The target is peptidase M15A from Synergistota.

Target sequence: MPINDIRLSPHFKLKEFQCRCCGTVKIHPMLLEALERLRELWGNPIVITSGYRCANHNREVGGAKESRHMKGFAVDVVCIASEQARVSKLAREAGFDQAIPYGVRNFIHLGVWPKD

Starting antibody Fv, numbered sequentially along its heavy (H:) and light (L:) chains: VH: EVQLQESGPSLVKPSQTLSLTCSVTGDSITSDYWSWIRKFPGNKLEYMGYINKNGGTRYHPSLKSRISITRDTSKNQYYLQLNSVTTEDTATYYCASKDLDVWGAGTTVTVSS VL: DIVLTQSPATLSVTPGDSVSLSCRASQSDIKLLHWYQQKSHESPRLLIKYVKLRMSGIPSRFSGSGSGTDFTLSINSVETEDFGMYFCQQDEMNPPTFGGGTKLEIK

A model of the two together, with the target as the first chain:
């Protein structure tokens, strides 16, 4: 049986957020809600290239010590350079407080910061 | 503008260490992740591992006991060492950017007595 | 490891034919699947990322499709420069793995 083959919401399964090295997963509900709102606003499928990162994987990819990916508060999603400005704006409307475009690499880093 | 070029010996004897150099131009090796890939006779490709922006590494599990990827930031080079080689390590070795969108020309290494 | 199985192993065609190259994954819901071309005496060239995203400079006759376990690289109206090897590669789970390749050759 595939691990994390569980539908969380209309457009996302849990496995889409799992750590690519070990399959462990964390996802905060605020992140999932923001992603669903972004999916509706943008109207295109969202492809996650990086979700949760365990401590080992975060170190191996050179991630920040306090990376939101390690907390289940961030995703990197595919976005071609020409759409990144528009998608960043839509992401902030959807509830992300962090939207960092990576033009030539064709992705955007999206983060939330739960207060509670 | 990023370019990669492999260099090293074309012939290595069994049980010796295979050592290769990748020279990078057009970007600093501390700004990206850099990979080694090999292609066996018969067109089988294997991702061997990478070195990240901070010098950390990740290796293919089957190679973990024999492989080392290192770098010299002052020379803008990174290196592959593969210990205790056998004839099954005969392959064309490529260096590449992490996203595998820029590849070196490749260097063929034959392991033979 | 995720195993990628490419078929057919060899595909013989005449320039102008349209072809489809298959890649099947051992795990479902793969989204980080990429396609490479390798011509004789050259290094691999990235054609398609993320199933469908054609890289800059790649002719529009190349397209990618598929989902789940089944993925396809399509070449509409093959040209003489297209002959060579084609590989799929997954980046969904470590380690990254490649398919065994399809050789596209002149009939």
């Amino acid at each position: 049986m595939p691990i994390n083959d569980i539908r969380l919401s209309p457009h996302f399964k849990l496995k889409e957020f799992q750590c690519r090295c070990c399959g462990t997963v964390k996802i905060h509900p605020m992140l999932l809600e923001a992603l669903e709102r972004l999916r509706e606003l943008w109207g295109n499928p969202i492809v996650i290239t990086s979700g949760y990162r365990c401590a080992n994987h975060n170190r191996e990819v050179g991630g920040a010590k306090e990376s939101r990916h390690m907390k289940g508060f961030a995703v990197d999603v595919v976005c071609i350079a020409s759409e990144q400005a528009r998608v960043s704006k839509l992401a902030r409307e959807a509830g992300f407080d962090q939207a960092i475009p990576y033009g030539v690499r064709n992705f955007i880093h999206l983060g939330v910061w739960p207060k509670d | 503008e990023v370019q990669l070029q492999e260099s090293g010996p074309s012939l290595v004897k069994p049980s010796q260490t295979l050592s290769l150099t990748c020279s990078v131009t057009g970007d600093s090796i501390t700004s990206d992740y850099w990979s080694w890939i090999r292609k066996f006779p018969g067109n089988k490709l294997e991702y061997m591992g990478y070195i990240n922006k901070n010098g950390g590494t990740r290796y293919h599990p089957s190679l973990k006991s024999r492989i080392s990827i290192t770098r010299d930031t002052s020379k803008n080079q990174y290196y592959l060492q593969l210990n205790s080689v056998t004839t099954e390590d005969t392959a064309t070795y490529y260096c590449a950017s992490k996203d595998l969108d820029v590849w070196g020309a490749g260097t063929t290494v034959t392991v033979s007595s | 490891d995720i195993v990628l199985t490419q078929s057919p192993a060899t595909l013989s065609v005449t320039p102008g034919d349209s072809v489809s190259l298959s890649c099947r994954a051992s795990q479902s819901d793969i989204k980080l699947l990429h396609w490479y071309q390798q011509k004789s005496h050259e290094s691999p060239r990235l054609l398609i990322k993320y199933v469908k995203l054609r890289m800059s400079g790649i002719p529009s006759r190349f397209s990618g499709s598929g989902s789940g376990t089944d993925f396809t690289l399509s070449i509409n109206s093959v040209e003489t420069e297209d002959f060579g090897m084609y590989f799929c590669q997954q980046d969904e789970m470590n380690p990254p793995t490649f398919g065994g390749g399809t050789k596209l050759e002149i009939k």

None of these binders was made or assayed; all structures and binding effects are predictions.

Bottom line on L:Met93Leu: poorer predicted binding than the starting design, which served as the first reference. Methionine and leucine both rested against target Arg20 from this CDR-L3 position, so the contacts did not explain the loss. The change was dropped.

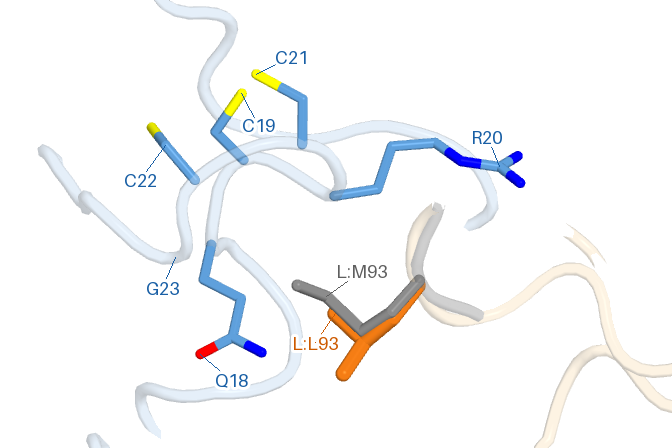
L:Met93Leu beside target Gln18 to Gly23, with the old side chain gray, the new one orange and target residues blue. These views use one predicted model apiece and draw its polar contacts as dashes; the text goes by what most predictions agree on, which may be fewer bonds.

The predicted affinity conferred by H:Tyr33Leu exceeded that of the reference. In CDR-H1, tyrosine had lain against target Val61 and hydrogen-bonded to its backbone. Leucine gave up the bond but kept the nonpolar contact, while H:Asp99 gained a salt bridge to target Arg105. An aliphatic side chain apparently sufficed beside this valine. The variant became the reference.

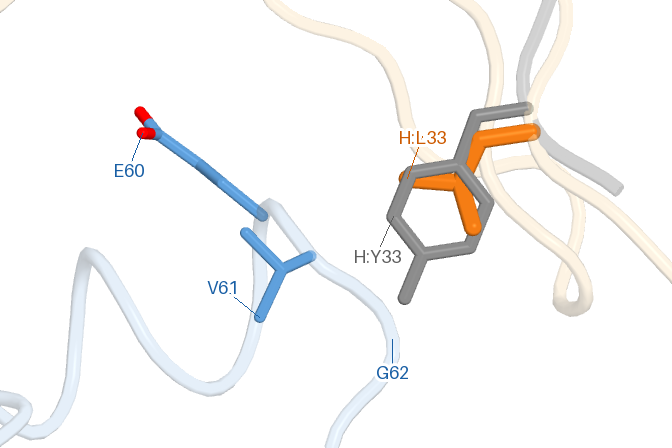
H:Tyr33Leu with target Glu60, Val61 and Gly62.

The binder with H:Asn52Ser + L:Asn94Ser was expected to bind more tightly than the reference. In CDR-H2, H:Ser52 kept the hydrogen bond to target Glu60's backbone, lost the one to Arg59 and shifted its packing to Val61. In CDR-L3, L:Ser94 stopped packing against target Arg20 but retained their backbone-to-backbone bond and its contact with Cys21. Meanwhile, Arg20 gained contact with L:Leu32, plus a hydrogen bond and salt bridge with L:Glu92, replacing its bridge to L:Asp91. Smaller side chains may have permitted this rearrangement. Both changes were carried forward.

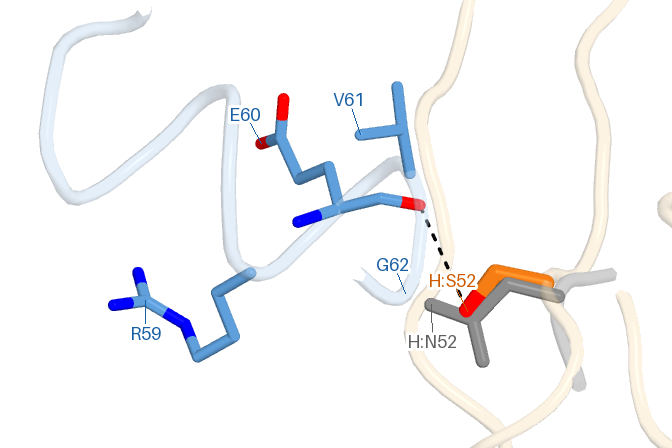
H:Asn52Ser with target Arg59 to Gly62.

Effect on affinity of L:Arg54Ser + L:Met93Leu: essentially none predicted. Neither residue at L:54, in CDR-L2, touched the target consistently, and leucine again took over methionine's contact with target Arg20. Around target Glu60, contacts were both gained and lost. Since leucine alone had fared worse, serine may have compensated indirectly. The reference was retained.

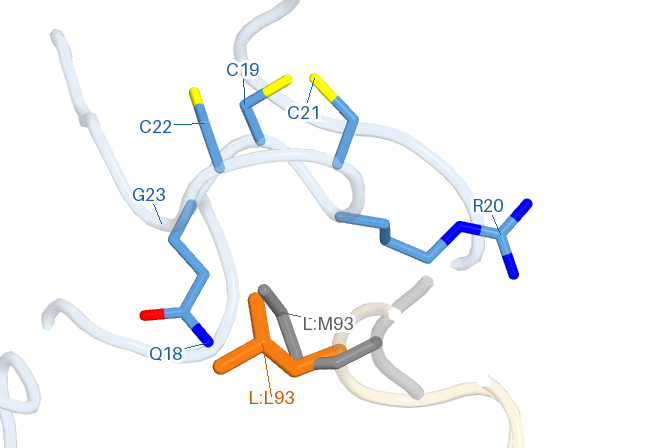
L:Met93Leu near target Arg20 and its neighbors.

Next came L:Tyr50Asp + L:Leu53Val, which was predicted to hurt binding severely. These CDR-L2 residues had covered a largely nonpolar patch, tyrosine over target Thr49 and Val78, and leucine over Ile80. The variant could not be placed reliably on the target. Shrinking both side chains and bringing a charge to that patch was a plausible cause. Neither change was kept.

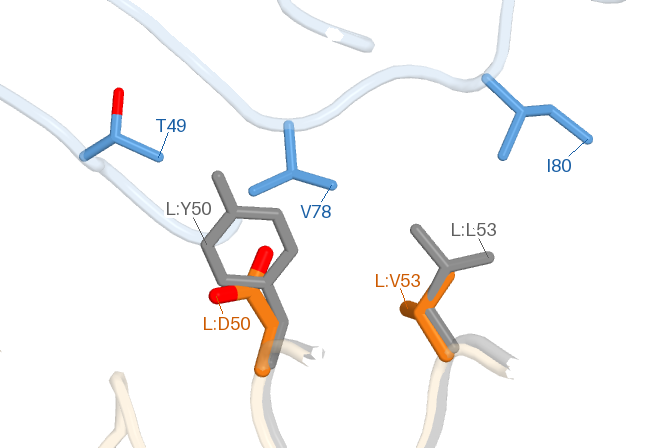
L:Tyr50Asp + L:Leu53Val laid onto the earlier design's pose, with target Thr49, Val78 and Ile80.

With H:Asn54Ser + H:Lys98Asn + L:Arg54Leu included, the binder fell far below the reference in predicted affinity. H:54, in CDR-H2, only grazed the target before and after, while H:98, in CDR-H3, and L:54 made no lasting contact. H:Ser52 lost its hydrogen bond to target Glu60's backbone, but the contacts hardly accounted for so large a drop. The set was discarded.

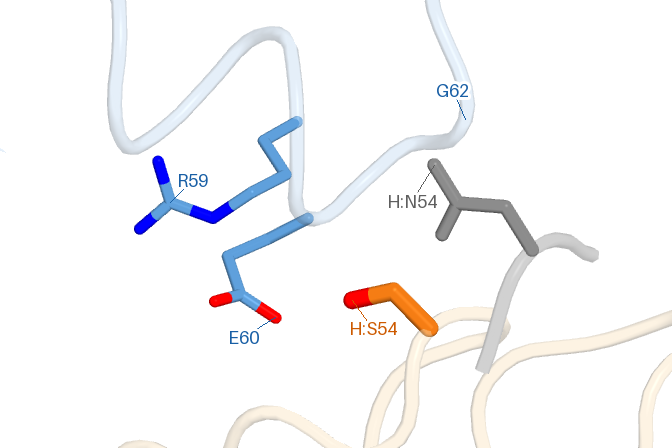
H:Asn54Ser with target Arg59, Glu60 and Gly62.

Bottom line on H:Lys53Pro: much poorer predicted binding. This CDR-H2 lysine had sat near target Arg105, so removing its positive charge might have eased a repulsion, yet no dependable binding arrangement emerged. Proline restricts the backbone and lacks an amide hydrogen, and it may have distorted the loop. Lysine stayed.

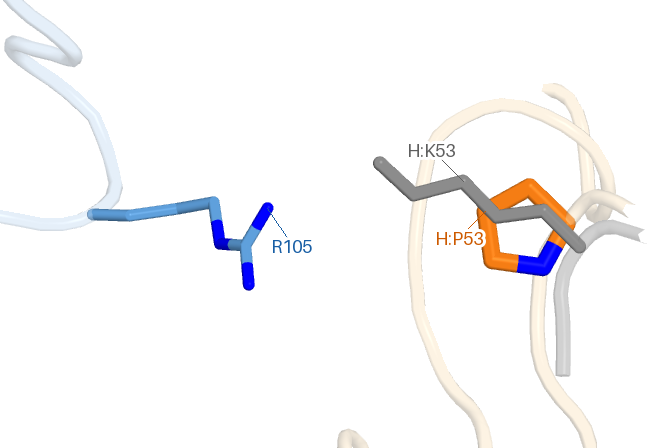
H:Lys53Pro with target Arg105.

The computed affinity with H:Leu33Val + L:Met93Ser trailed that of the reference by a wide margin. Leucine had contacted target Val61, and methionine target Arg20; the variant's position on the target was uncertain. The shorter side chains may have failed to reach those partners, although their separate effects were unknown. Both changes were rejected.

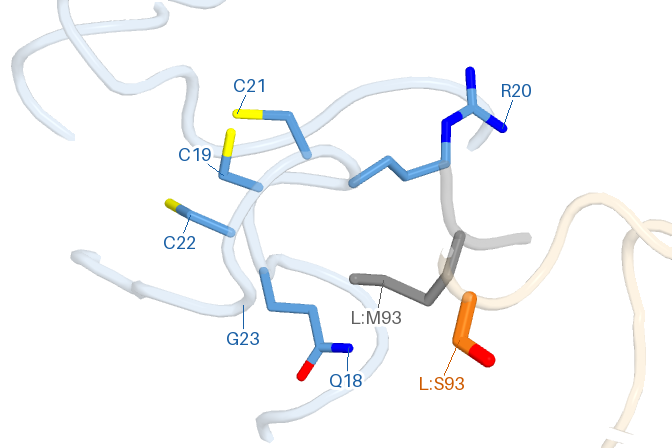
L:Met93Ser with target Gln18 to Gly23.

The binder with L:Tyr50Glu + L:Ser94Leu was expected to bind far less tightly than the reference. Tyrosine had covered target Thr49 and Val78, while serine had touched Cys21 and shared a backbone bond with Arg20. No trustworthy complex was obtained. A carboxylate may have suited the first site poorly, or leucine may have crowded the second. The reference stood.

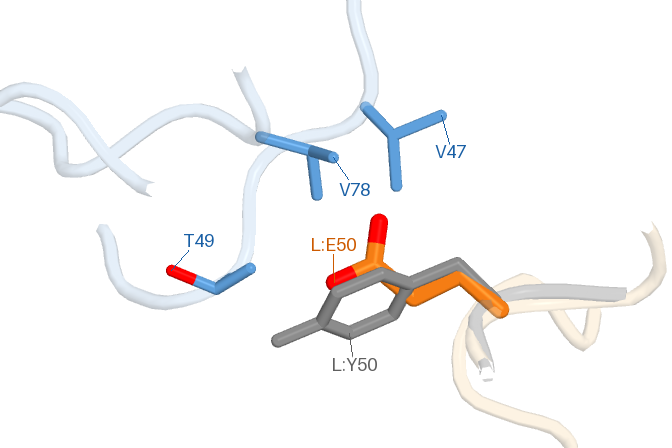
L:Tyr50Glu laid onto the earlier design's pose, with target Val47, Thr49 and Val78.

Predicted effect on affinity of H:Tyr50Ile + L:Glu92Gly: strongly detrimental. In CDR-H2, isoleucine failed to maintain tyrosine's contact with target Glu60. In CDR-L3, glutamate had held target Arg20 through a salt bridge and a backbone hydrogen bond, whereas glycine merely brushed it. Salt bridges to target Arg105 and Lys15 also disappeared elsewhere. Weakening the hold on Glu60 and Arg20 together probably drove the loss, and the pair was dropped.

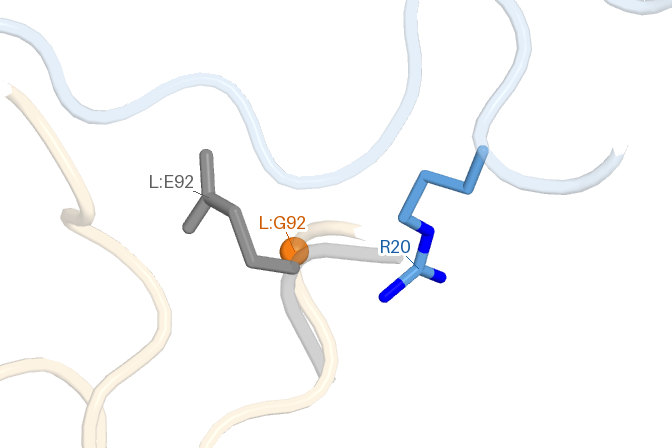
L:Glu92Gly with target Arg20.

The following trial combined H:Asp32Asn + L:Lys52Ser + L:Met93Leu and was predicted to help binding. H:32, in CDR-H1, and L:52, in CDR-L2, had no persistent target contact before or after, and L:93 stayed against target Arg20. Elsewhere, target Glu60 exchanged its hydrogen bond with H:Ser52 for bonds with H:Tyr50 and the H:Lys53 backbone, and that lysine no longer lay close to target Arg105. The benefit may therefore have been indirect, particularly as L:Met93Leu had not helped earlier. All three changes entered the reference.

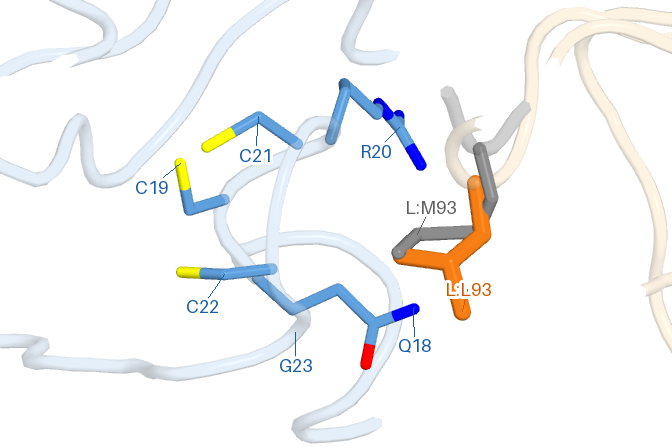
L:Met93Leu alongside the target loop from Gln18 to Gly23.

With H:Ser52Gly + L:Arg54Ser included, the design was predicted to outbind the reference. H:Ser52 had pressed against target Glu60, which glycine only skimmed, and L:54 still had no stable partner on the target. No new contact explained the gain, though glycine's backbone freedom might have let CDR-H2 settle more comfortably. Both changes were kept.

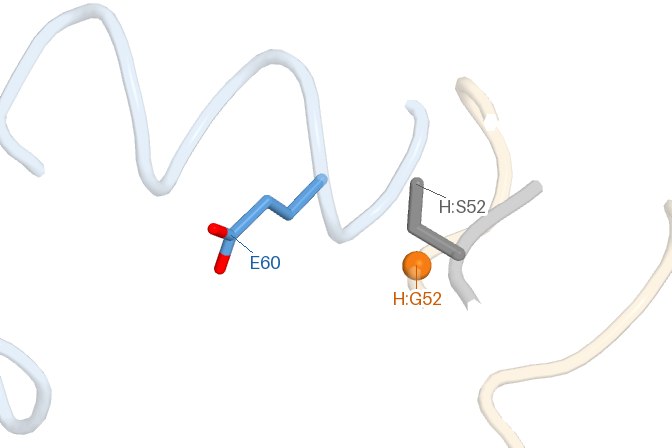
H:Ser52Gly with target Glu60.

Bottom line on H:Leu33Ile + H:Arg58Leu: poorer predicted binding. Isoleucine retained contact with target Val61 but not Glu60. In CDR-H2, H:Leu58 still met target Cys21 but could not replace arginine's salt bridge to Glu60. Target Arg20 also switched its bridge from L:Glu92 to L:Asp91. A looser hold on Glu60 was a likely contributor, and neither change was adopted.

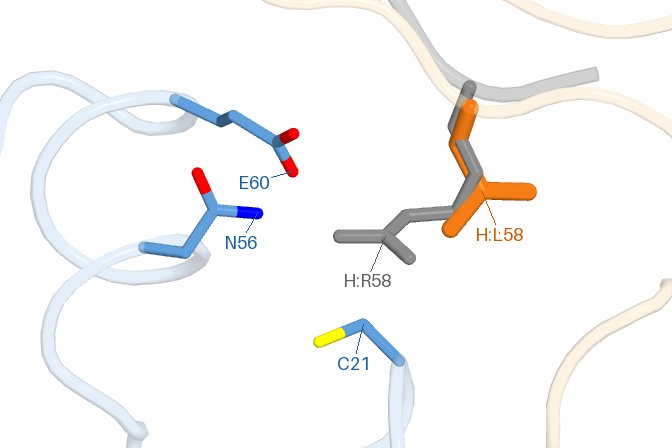
H:Arg58Leu with target Cys21, Asn56 and Glu60.

The modelled affinity conferred by L:Asp29Glu + L:Leu32Tyr fell far short of the reference's. In CDR-L1, glutamate preserved the salt bridge to target Lys13. Tyrosine kept leucine's contact with target Arg20, reached Ile48 and Thr49, and hydrogen-bonded to the Ile48 backbone. However, Arg20 lost its contacts with L:Glu92 and L:Leu93 and paired with L:Asp91 instead. The added contacts may not have repaid that disturbance. The pair was set aside.

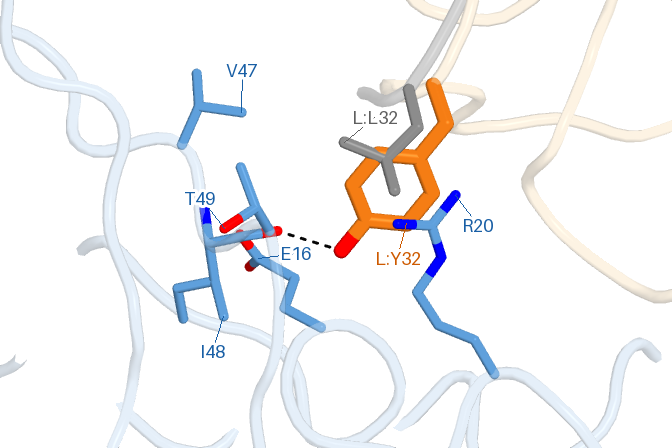
L:Leu32Tyr with target Glu16, Arg20 and Val47 to Thr49.

The binder with L:Gln27Ile + L:Tyr50Val + L:Leu93Trp was expected to bind much more weakly than the reference. In CDR-L1, isoleucine lost glutamine's contact with target Pro2, while L:Val50 kept target Val47 and Val78 but missed Thr49. Tryptophan lay against target Pro2, Lys15 and Gln18 instead of Arg20. The L:Glu92 salt bridge and L:Ser94's hold on target Arg20 and Cys21 vanished too, suggesting that the bulky ring had displaced CDR-L3. The reference was unchanged.

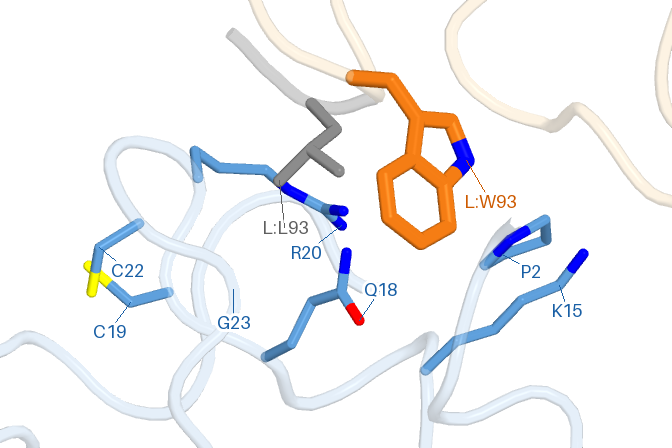
L:Leu93Trp with target Pro2, Lys15, Gln18 and Arg20.

The best design overall came from the H:Ser52Gly + L:Arg54Ser trial. Relative to the start, it carried H:Asp32Asn + H:Tyr33Leu + H:Asn52Gly + L:Lys52Ser + L:Arg54Ser + L:Met93Leu + L:Asn94Ser. Its predicted binding was far better, and its interface was modelled with confidence.

Final sequence: VH: EVQLQESGPSLVKPSQTLSLTCSVTGDSITSNLWSWIRKFPGNKLEYMGYIGKNGGTRYHPSLKSRISITRDTSKNQYYLQLNSVTTEDTATYYCASKDLDVWGAGTTVTVSS VL: DIVLTQSPATLSVTPGDSVSLSCRASQSDIKLLHWYQQKSHESPRLLIKYVSLSMSGIPSRFSGSGSGTDFTLSINSVETEDFGMYFCQQDELSPPTFGGGTKLEIK

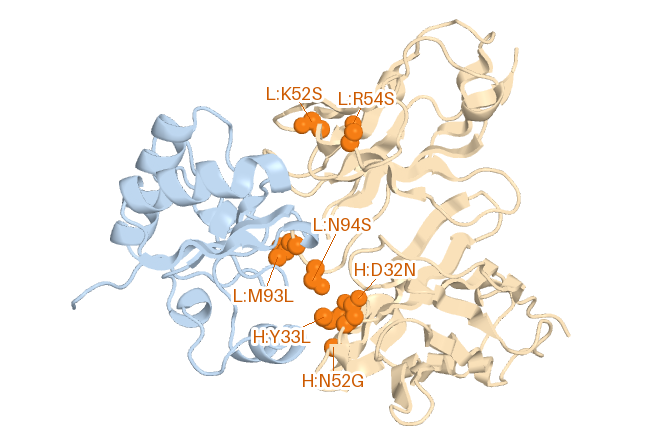
The whole final complex, with the target pale blue, the binder pale orange and side chains that differ from the start as orange spheres.

The predictions favored a binder that held two main sites. At target Glu60 and Val61, they favored leucine at H:33 for nonpolar contact, tyrosine at H:50 for packing and hydrogen bonding, arginine at H:58 for a salt bridge, a small residue at H:52 and a backbone free to hydrogen-bond at H:53. At target Arg20 and Cys21, they favored glutamate at L:92, a small serine at L:94 and medium-sized nonpolar side chains at L:32 and L:93, although leucine alone was no improvement on methionine at L:93. In support, the aromatic L:Tyr50 covered target Val47, Thr49 and Val78, and the acidic L:Asp29 paired with target Lys13.

The predictions most directly disfavored proline at H:53. The other warnings came from combined changes and were less certain individually: acidic or small residues at L:50, bulkier ones at L:32, L:93 or L:94, serine at L:93, beta-branched residues at H:33, and removal of the side chains that held target Glu60 and Arg20.